User: The target is the ImmA/IrrE family metallo-endopeptidase from Listeria booriae: MKYLKYYHPTESELRISKLLLAKGIIEPSDLTAENILNKFNLFVIEGDFPLSVHGLGIVLPRGLRNFEYRYQFFHEFVHNISHIGDQRKMDKNTRLKQEKQADSMAMYALIPYHMLHLIDFENNTIKNVCEIFGTNSEISNRRMEQIKNNILAHKPNYLEVHTVAFI

The starting design is a 75-residue minibinder: MRRFMVYNRRGRPLAFRLRKRSGESIVVFASGSSPPDEELSEEAVERQALEFLDALIAENPEYVAVEYISEEELQ

Computed backbone of the complex, before any changes:
């Protein structure tokens, strides 16, 4: 894909992509909470606030709807499958850093590296991303901005900055 | 949302031992989120973690019991 030629996934993005692929999560239709729970053998209940019981499952607040549920699920999911949740002797600044990392990893799990080739970079890109991945416009815009910045950081210096053609 | 670790009253992570039917045990920890302007009580956080573990045991017969882990064991 010409738009992804200079895209270089971070270690975290690639790790999430590989974990999903190893579980047979290949296409956007595979990115359902039900399929992820089954593939990762995670248990879920509803409760009063979000909780990740590391390695075993997730508690999601009652009454979440639409993308609010989907985002909260993926956020707790990445805490479950990553070292981000080991906060036994952490100060406040370390916990804030881990939450920012979890937000980034949730975005990478919602719109994974191995599925980026499905994006229509030329026509109504944000709408296309929202439809393909079941994301809202905010998350879709953040992911596309991250992709643009990644490409700009890795394209050869002799190319003009404005020759990156998508938005 | 604020992220928090589940802590006991001494400020250490609240850990559980989950026993299996096989006789094996695993150590589990939990973390969660609260509204930015609200401090969840340690009792409420512990209750929800135990509610999860009780539901897990009820639906997954490989698990048979949960118990707290003392700070001495966590050293």
């Amino acid at each position: 894909m010409k738009y992804l030629k200079y895209y270089h996934p971070t270690e975290s993005e690639l790790r999430i992509s590989k974990l999903l692929l190893a579980k047979g999560i290949i296409e956007p239709s595979d990115l359902t909470a039900e399929n992820i729970l089954n593939k990762f053998n995670l248990f879920v209940i509803e409760g009063d606030f979000p909780l990740s019981v590391h390695g075993l499952g997730i508690v999601l607040p009652r009454g979440l709807r639409n993308f609010e549920y989907r985002y909260q699920f993926f956020h707790e999911f990445v805490h479950n499958i990553s070292h981000i949740g080991d906060q036994r002797k952490m100060d406040k600044n370390t916990r804030l850093k881990q939450e920012k990392q979890a937000d980034s990893m949730a975005m990478y799990a919602l719109i994974p590296y191995h599925m980026l080739h499905l994006i229509d970079f030329e026509n109504n890109t944000i709408k296309n991303v929202c439809e393909i991945f079941g994301t809202n416009s905010e998350i879709s815009n953040r992911r596309m901005e991250q992709i643009k910045n990644n490409i700009l950081a890795h394209k050869p210096n002799y190319l003009e900055v404005h020759t990156v053609a998508f938005i | 949302m604020r992220r928090f670790m589940v802590y006991n009253r001494r400020g250490r992570p609240l850990a559980f031992r989950l026993r299996k039917r096989s006789g094996e045990s695993i150590v589990v920890f939990a973390s969660g989120s609260s509204p930015p302007d609200e401090e969840l009580s340690e009792e409420a956080v512990e209750r929800q973690a135990l509610e999860f573990l009780d539901a897990l045991i009820a639906e997954n017969p490989e698990y048979v019991a949960v118990e707290y882990i003392s700070e001495e064991e966590l050293q």

How does it sit on the target?

Expert: Its third strand pairs with the target's backbone, binder F29, S31 and S33 meeting target H54, S52 and P50. On the binder's first helix, F52 nestles into a hydrophobic patch and Q48 hydrogen-bonds to a target loop. Binder R3 forms salt bridges with target E76 and E99. All structures and outcomes here are computed predictions about the interface, not measurements.

User: What does the binder mutation V28→Y do?

Expert: It is predicted to impair binding. On the third strand, valine rests against target V53 and L56. Tyrosine keeps L56 but trades V53 for G55, suggesting that the ring is too bulky to sit in the same place.

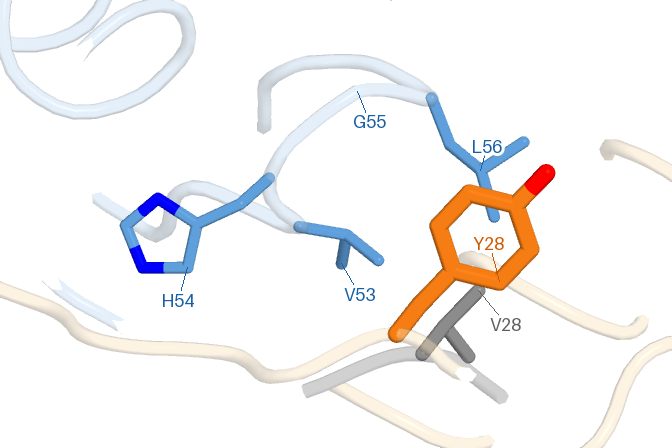
V28→Y, with the old side chain gray, the new one orange, and target V53, H54, G55 and L56 blue. Throughout, dashed lines are the polar contacts of just the one model drawn; the text counts only contacts that most of the models share.

User: What about Q48→K with E59→Y?

Expert: That gives a large predicted loss. Binder Q48 hydrogen-bonds to the backbone of target D48 and F49, while E59, further along the helix, touches target F43. The variant cannot be placed reliably, so its contacts are unknown and neither mutation can be singled out.

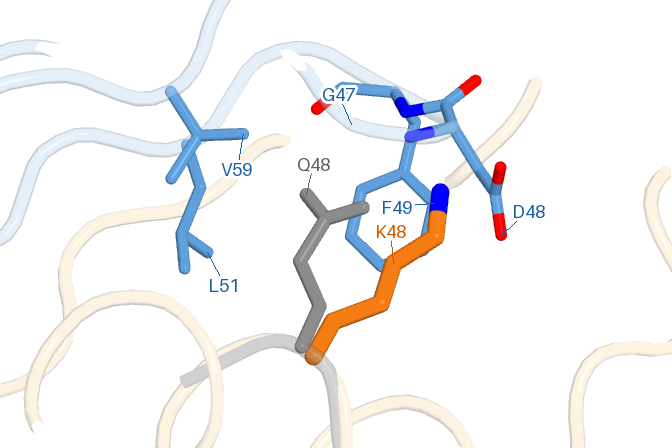
Q48→K near target D48, F49 and V59, with the variant laid onto the earlier design's pose.

User: And Q48→A alone?

Expert: This is predicted to impair binding. Alanine still touches target F49 but gives up the hydrogen bonds and the contact with target V59. Glutamine's amide probably helps anchor the helix.

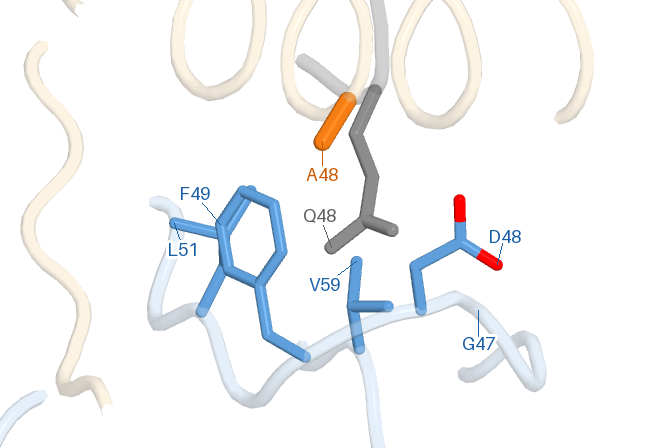
Q48→A beside target D48, F49 and V59.

User: How does L56→I on the binder's helix fare?

Expert: It brings a predicted loss. Both side chains touch target F43 and L56, but binder V28, F52 and M1 lose target L56, I58 and P50 respectively, although binder N60 gains F43. Branching nearer the backbone may disturb the surrounding packing.

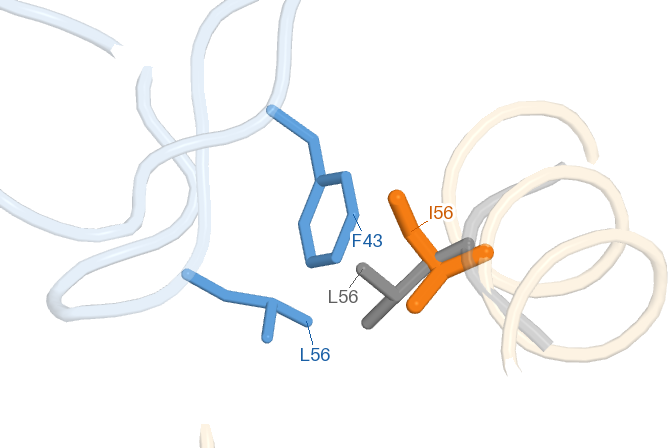
Binder L56→I beside target F43 and L56.

User: What happens with V28→A?

Expert: Predicted binding is essentially unchanged, so the starting design remains the running best. Alanine keeps target L56 and lets go of V53, a contact that seems dispensable at this position.

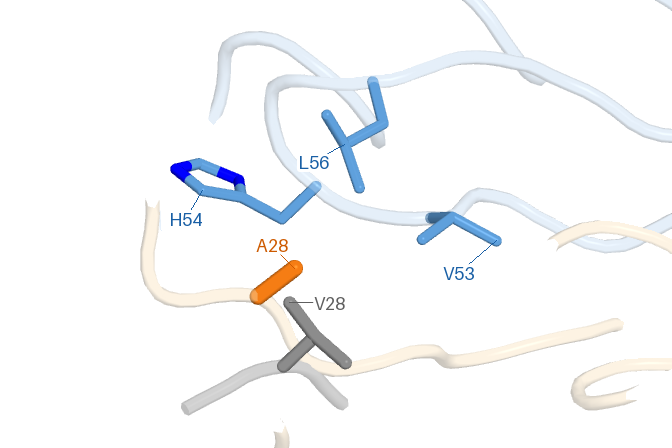
V28→A near target V53, H54 and L56.

User: And L18→F?

Expert: The result is a predicted loss. Either residue reaches target L56 from the second strand, but in the variant binder S31 loses its hydrogen bond to target H54. The larger ring may nudge the neighbouring strand.

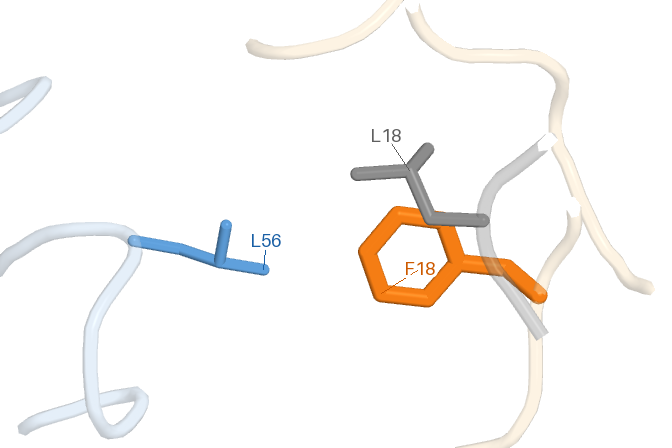
L18→F beside target L56.

User: What about N8→G with F29→Y?

Expert: The pair is predicted to improve binding and becomes the running best. Y29 keeps the backbone pairing with target H54 and adds packing and a hydrogen bond with target R88, plausibly through its hydroxyl. Binder R12 and A44 gain target R88 and F49, while binder R3 loses its bonds to target E76 and H79. Loop position 8 has no lasting contact either way, but its contribution cannot be separated out.

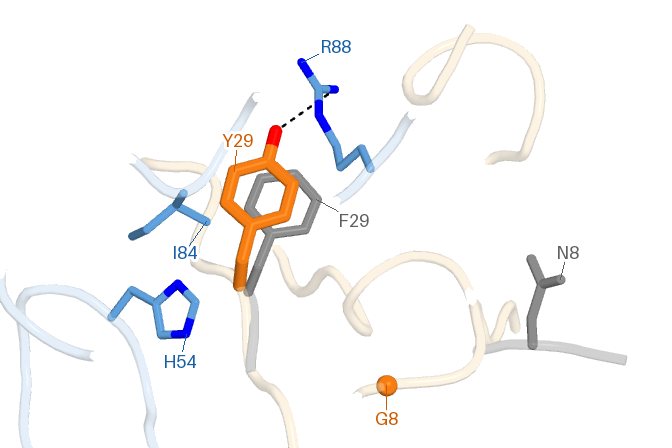
F29→Y and N8→G, with target H54, I84 and R88.

User: From there, what do Y29→M and A49→G do?

Expert: They are predicted to impair binding. Methionine retains the backbone pairing and touches target R88, but the hydrogen bond to R88 disappears. Binder position 49 only grazes target L51 before and after, though glycine could loosen the helix. Either mutation may be responsible.

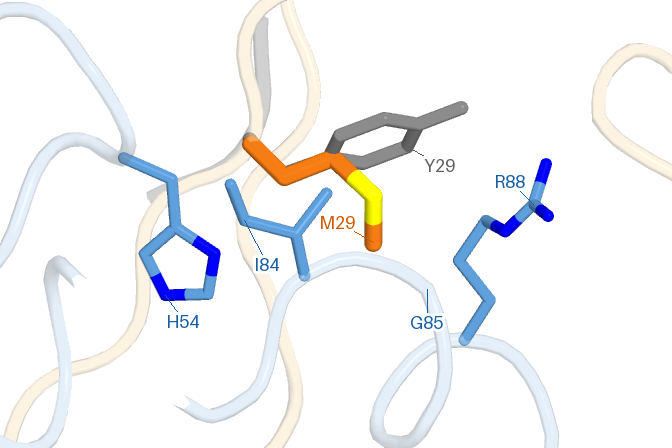
Y29→M near target H54, I84, G85 and R88.

User: How about S33→V with F52→L?

Expert: The predicted loss is large. Binder F52 spans target F43, I45, V53 and L56 through V59; leucine misses L56, and the binder shifts. V33 keeps the backbone bond to target P50 but loses serine's packing there and its hydrogen bond to target E76. Poorer filling of the patch is a plausible cause, though not an isolated one.

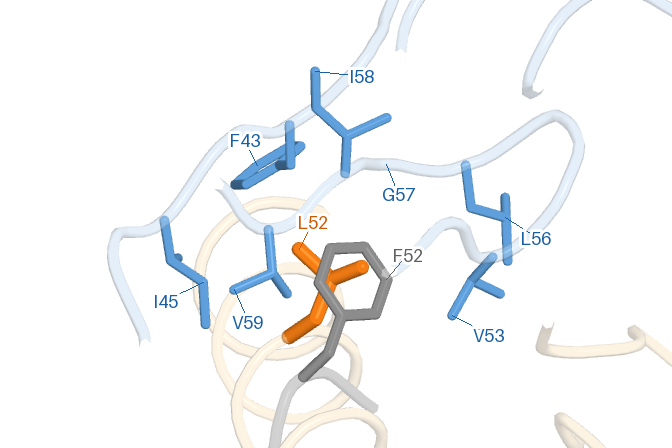
F52→L among target F43, I45, V53 and L56 through V59.

User: And R9→L with S33→G?

Expert: Predicted binding holds level, and neither is kept. Binder loop residue 9 goes from no stable contact to brushing target R95. Glycine gives up serine's bonds to target P50 and E76, which suggests they are not essential.

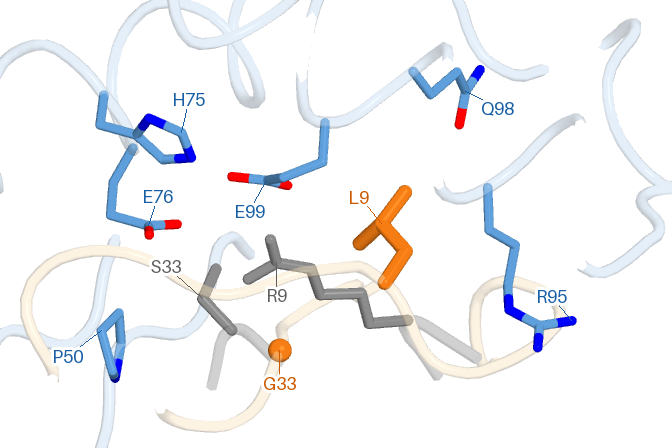
S33→G and R9→L, with target P50, E76 and R95.

User: What does Q48→Y do?

Expert: It is predicted to impair binding severely. No dependable bound arrangement emerges, so there are no new contacts to inspect. A rigid ring presumably cannot reproduce glutamine's hydrogen bonds to the backbone of target D48 and F49.

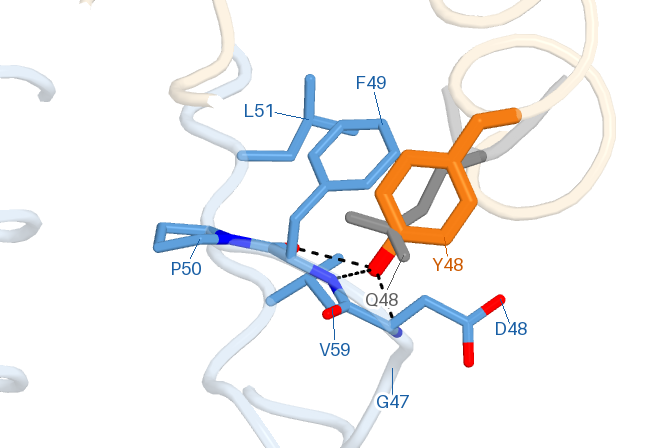
Q48→Y near target D48, F49 and V59.

User: What about S33→H with F52→V?

Expert: Together they cause a large predicted loss. Histidine preserves serine's contacts and adds packing against target E76 and H79. Valine keeps target I45, V53 and G57 but loses F43, L56, I58 and V59, and binder A55 also leaves F43. This points toward the missing ring, although histidine may contribute.

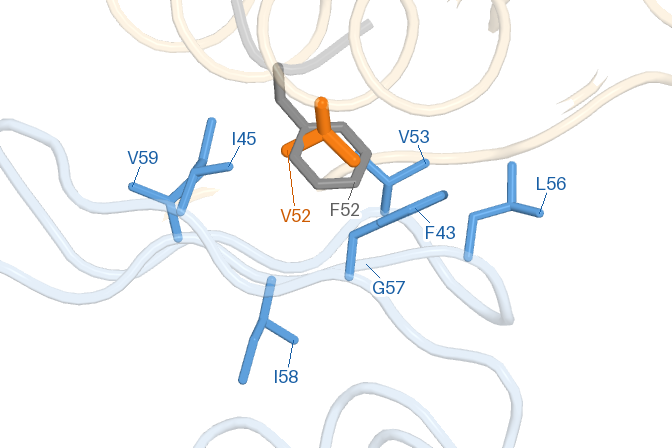
F52→V among target F43, I45, V53 and L56 through V59.

User: And V28→L with L74→M?

Expert: This variant is predicted to impair binding. Leucine adds target V53 to the L56 contact valine makes in the running best, and loop residue M74 settles against target R88, which L74 only skimmed. Binder R3 regains target E76 and H79, while binder R12 and A44 lose target R88 and F49. These mixed changes do not clearly explain the loss.

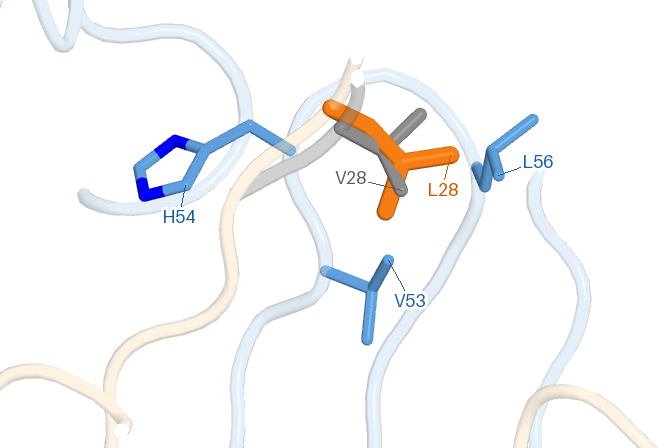
V28→L near target V53, H54 and L56.

User: How does M5→R fare?

Expert: It yields a predicted gain and joins the running best. Methionine, on the first strand, has no persistent contact in the preceding design. Arginine forms salt bridges with target E76 and E99 and hydrogen-bonds to H79, while binder Y7 picks up target Q87. A long, positively charged side chain appears well suited to this acidic site.

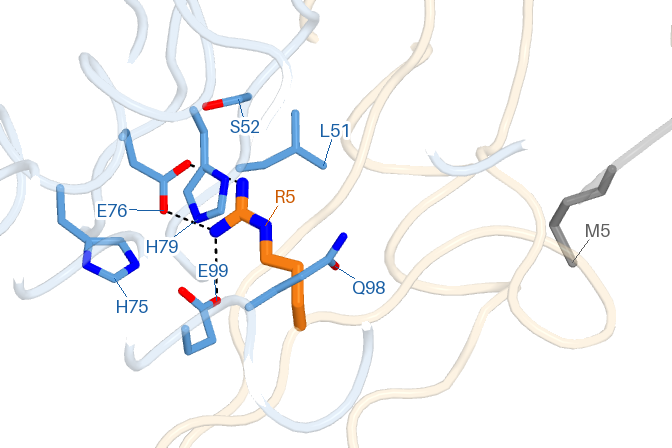
M5→R near target E76, H79 and E99, with the old binder laid onto the new pose.

User: What about S34→A?

Expert: There is no appreciable predicted change, so serine stays. Neither residue engages the target steadily from this third-strand position, which probably explains the indifference.

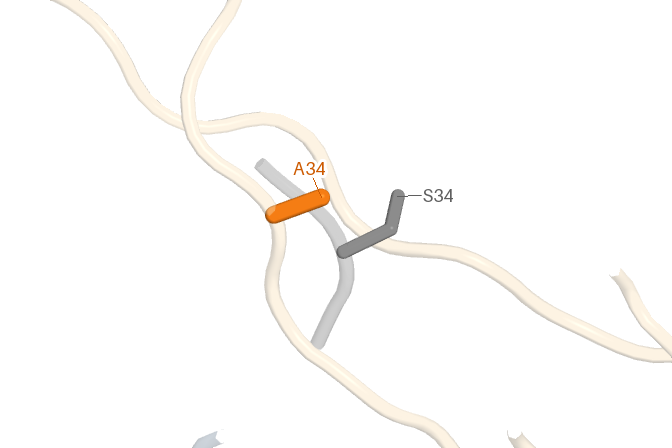
S34→A, with no target residue close enough to be drawn.

User: And E46→R with E59→A?

Expert: Predicted binding stays about the same, and neither helix mutation is carried forward. Position 46 makes no regular contact with either charge. Alanine at 59 touches target F43 as glutamate does, so that contact seems not to need the carboxylate.

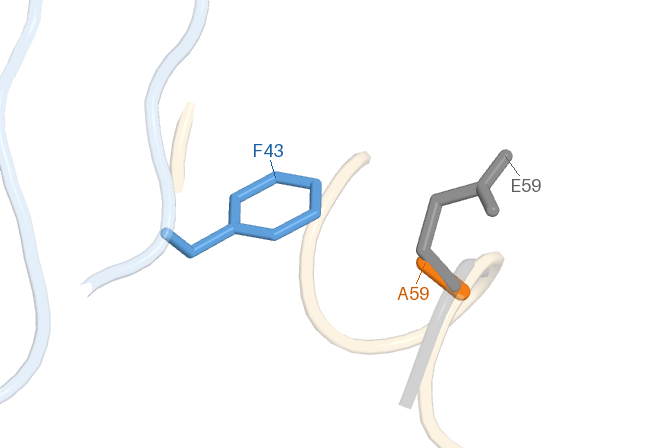
E59→A beside target F43.

User: Which design is best overall?

Expert: The one carrying N8→G, F29→Y and M5→R, with a confidently modelled interface and a large predicted gain over the start: MRRFRVYGRRGRPLAFRLRKRSGESIVVYASGSSPPDEELSEEAVERQALEFLDALIAENPEYVAVEYISEEELQ

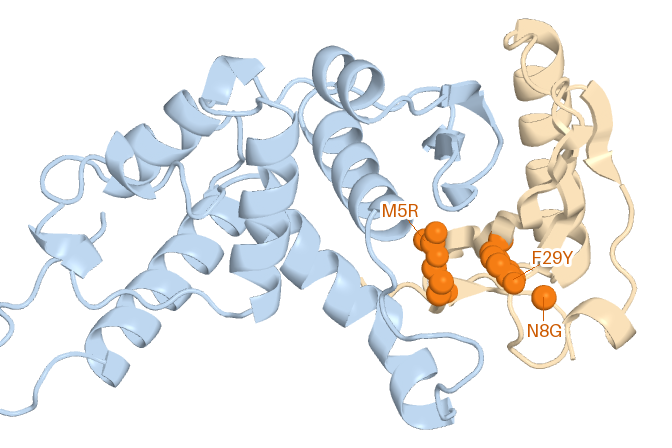
The whole final complex, with the target pale blue, the binder pale orange, and M5→R, N8→G and F29→Y as orange spheres.

User: What does this target want from a binder?

Expert: The predictions favor a strand paired with the backbone of target P50, S52 and H54, beside a helix with two anchors. One is glutamine at binder position 48, bonding to the backbone of target D48 and F49. The other appears to be phenylalanine at 52, covering the hydrophobic patch around target F43, V53 and V59.

They also favor arginine at binder position 5, facing target E76, H79 and E99. Tyrosine at 29 is favored together with glycine at 8, although its hydrogen bond to target R88 does not persist in the final model.

On the binder, the predictions argue against replacing Q48, putting isoleucine at 56, or adding an aromatic ring at 18 or 28, where the original leucine and a small side chain, respectively, fare better. Shrinking F52 also looks costly, though it is only seen alongside mutations at 33. Binder positions 34, 46 and 59 appear to tolerate alanine, arginine and alanine respectively, without a predicted gain.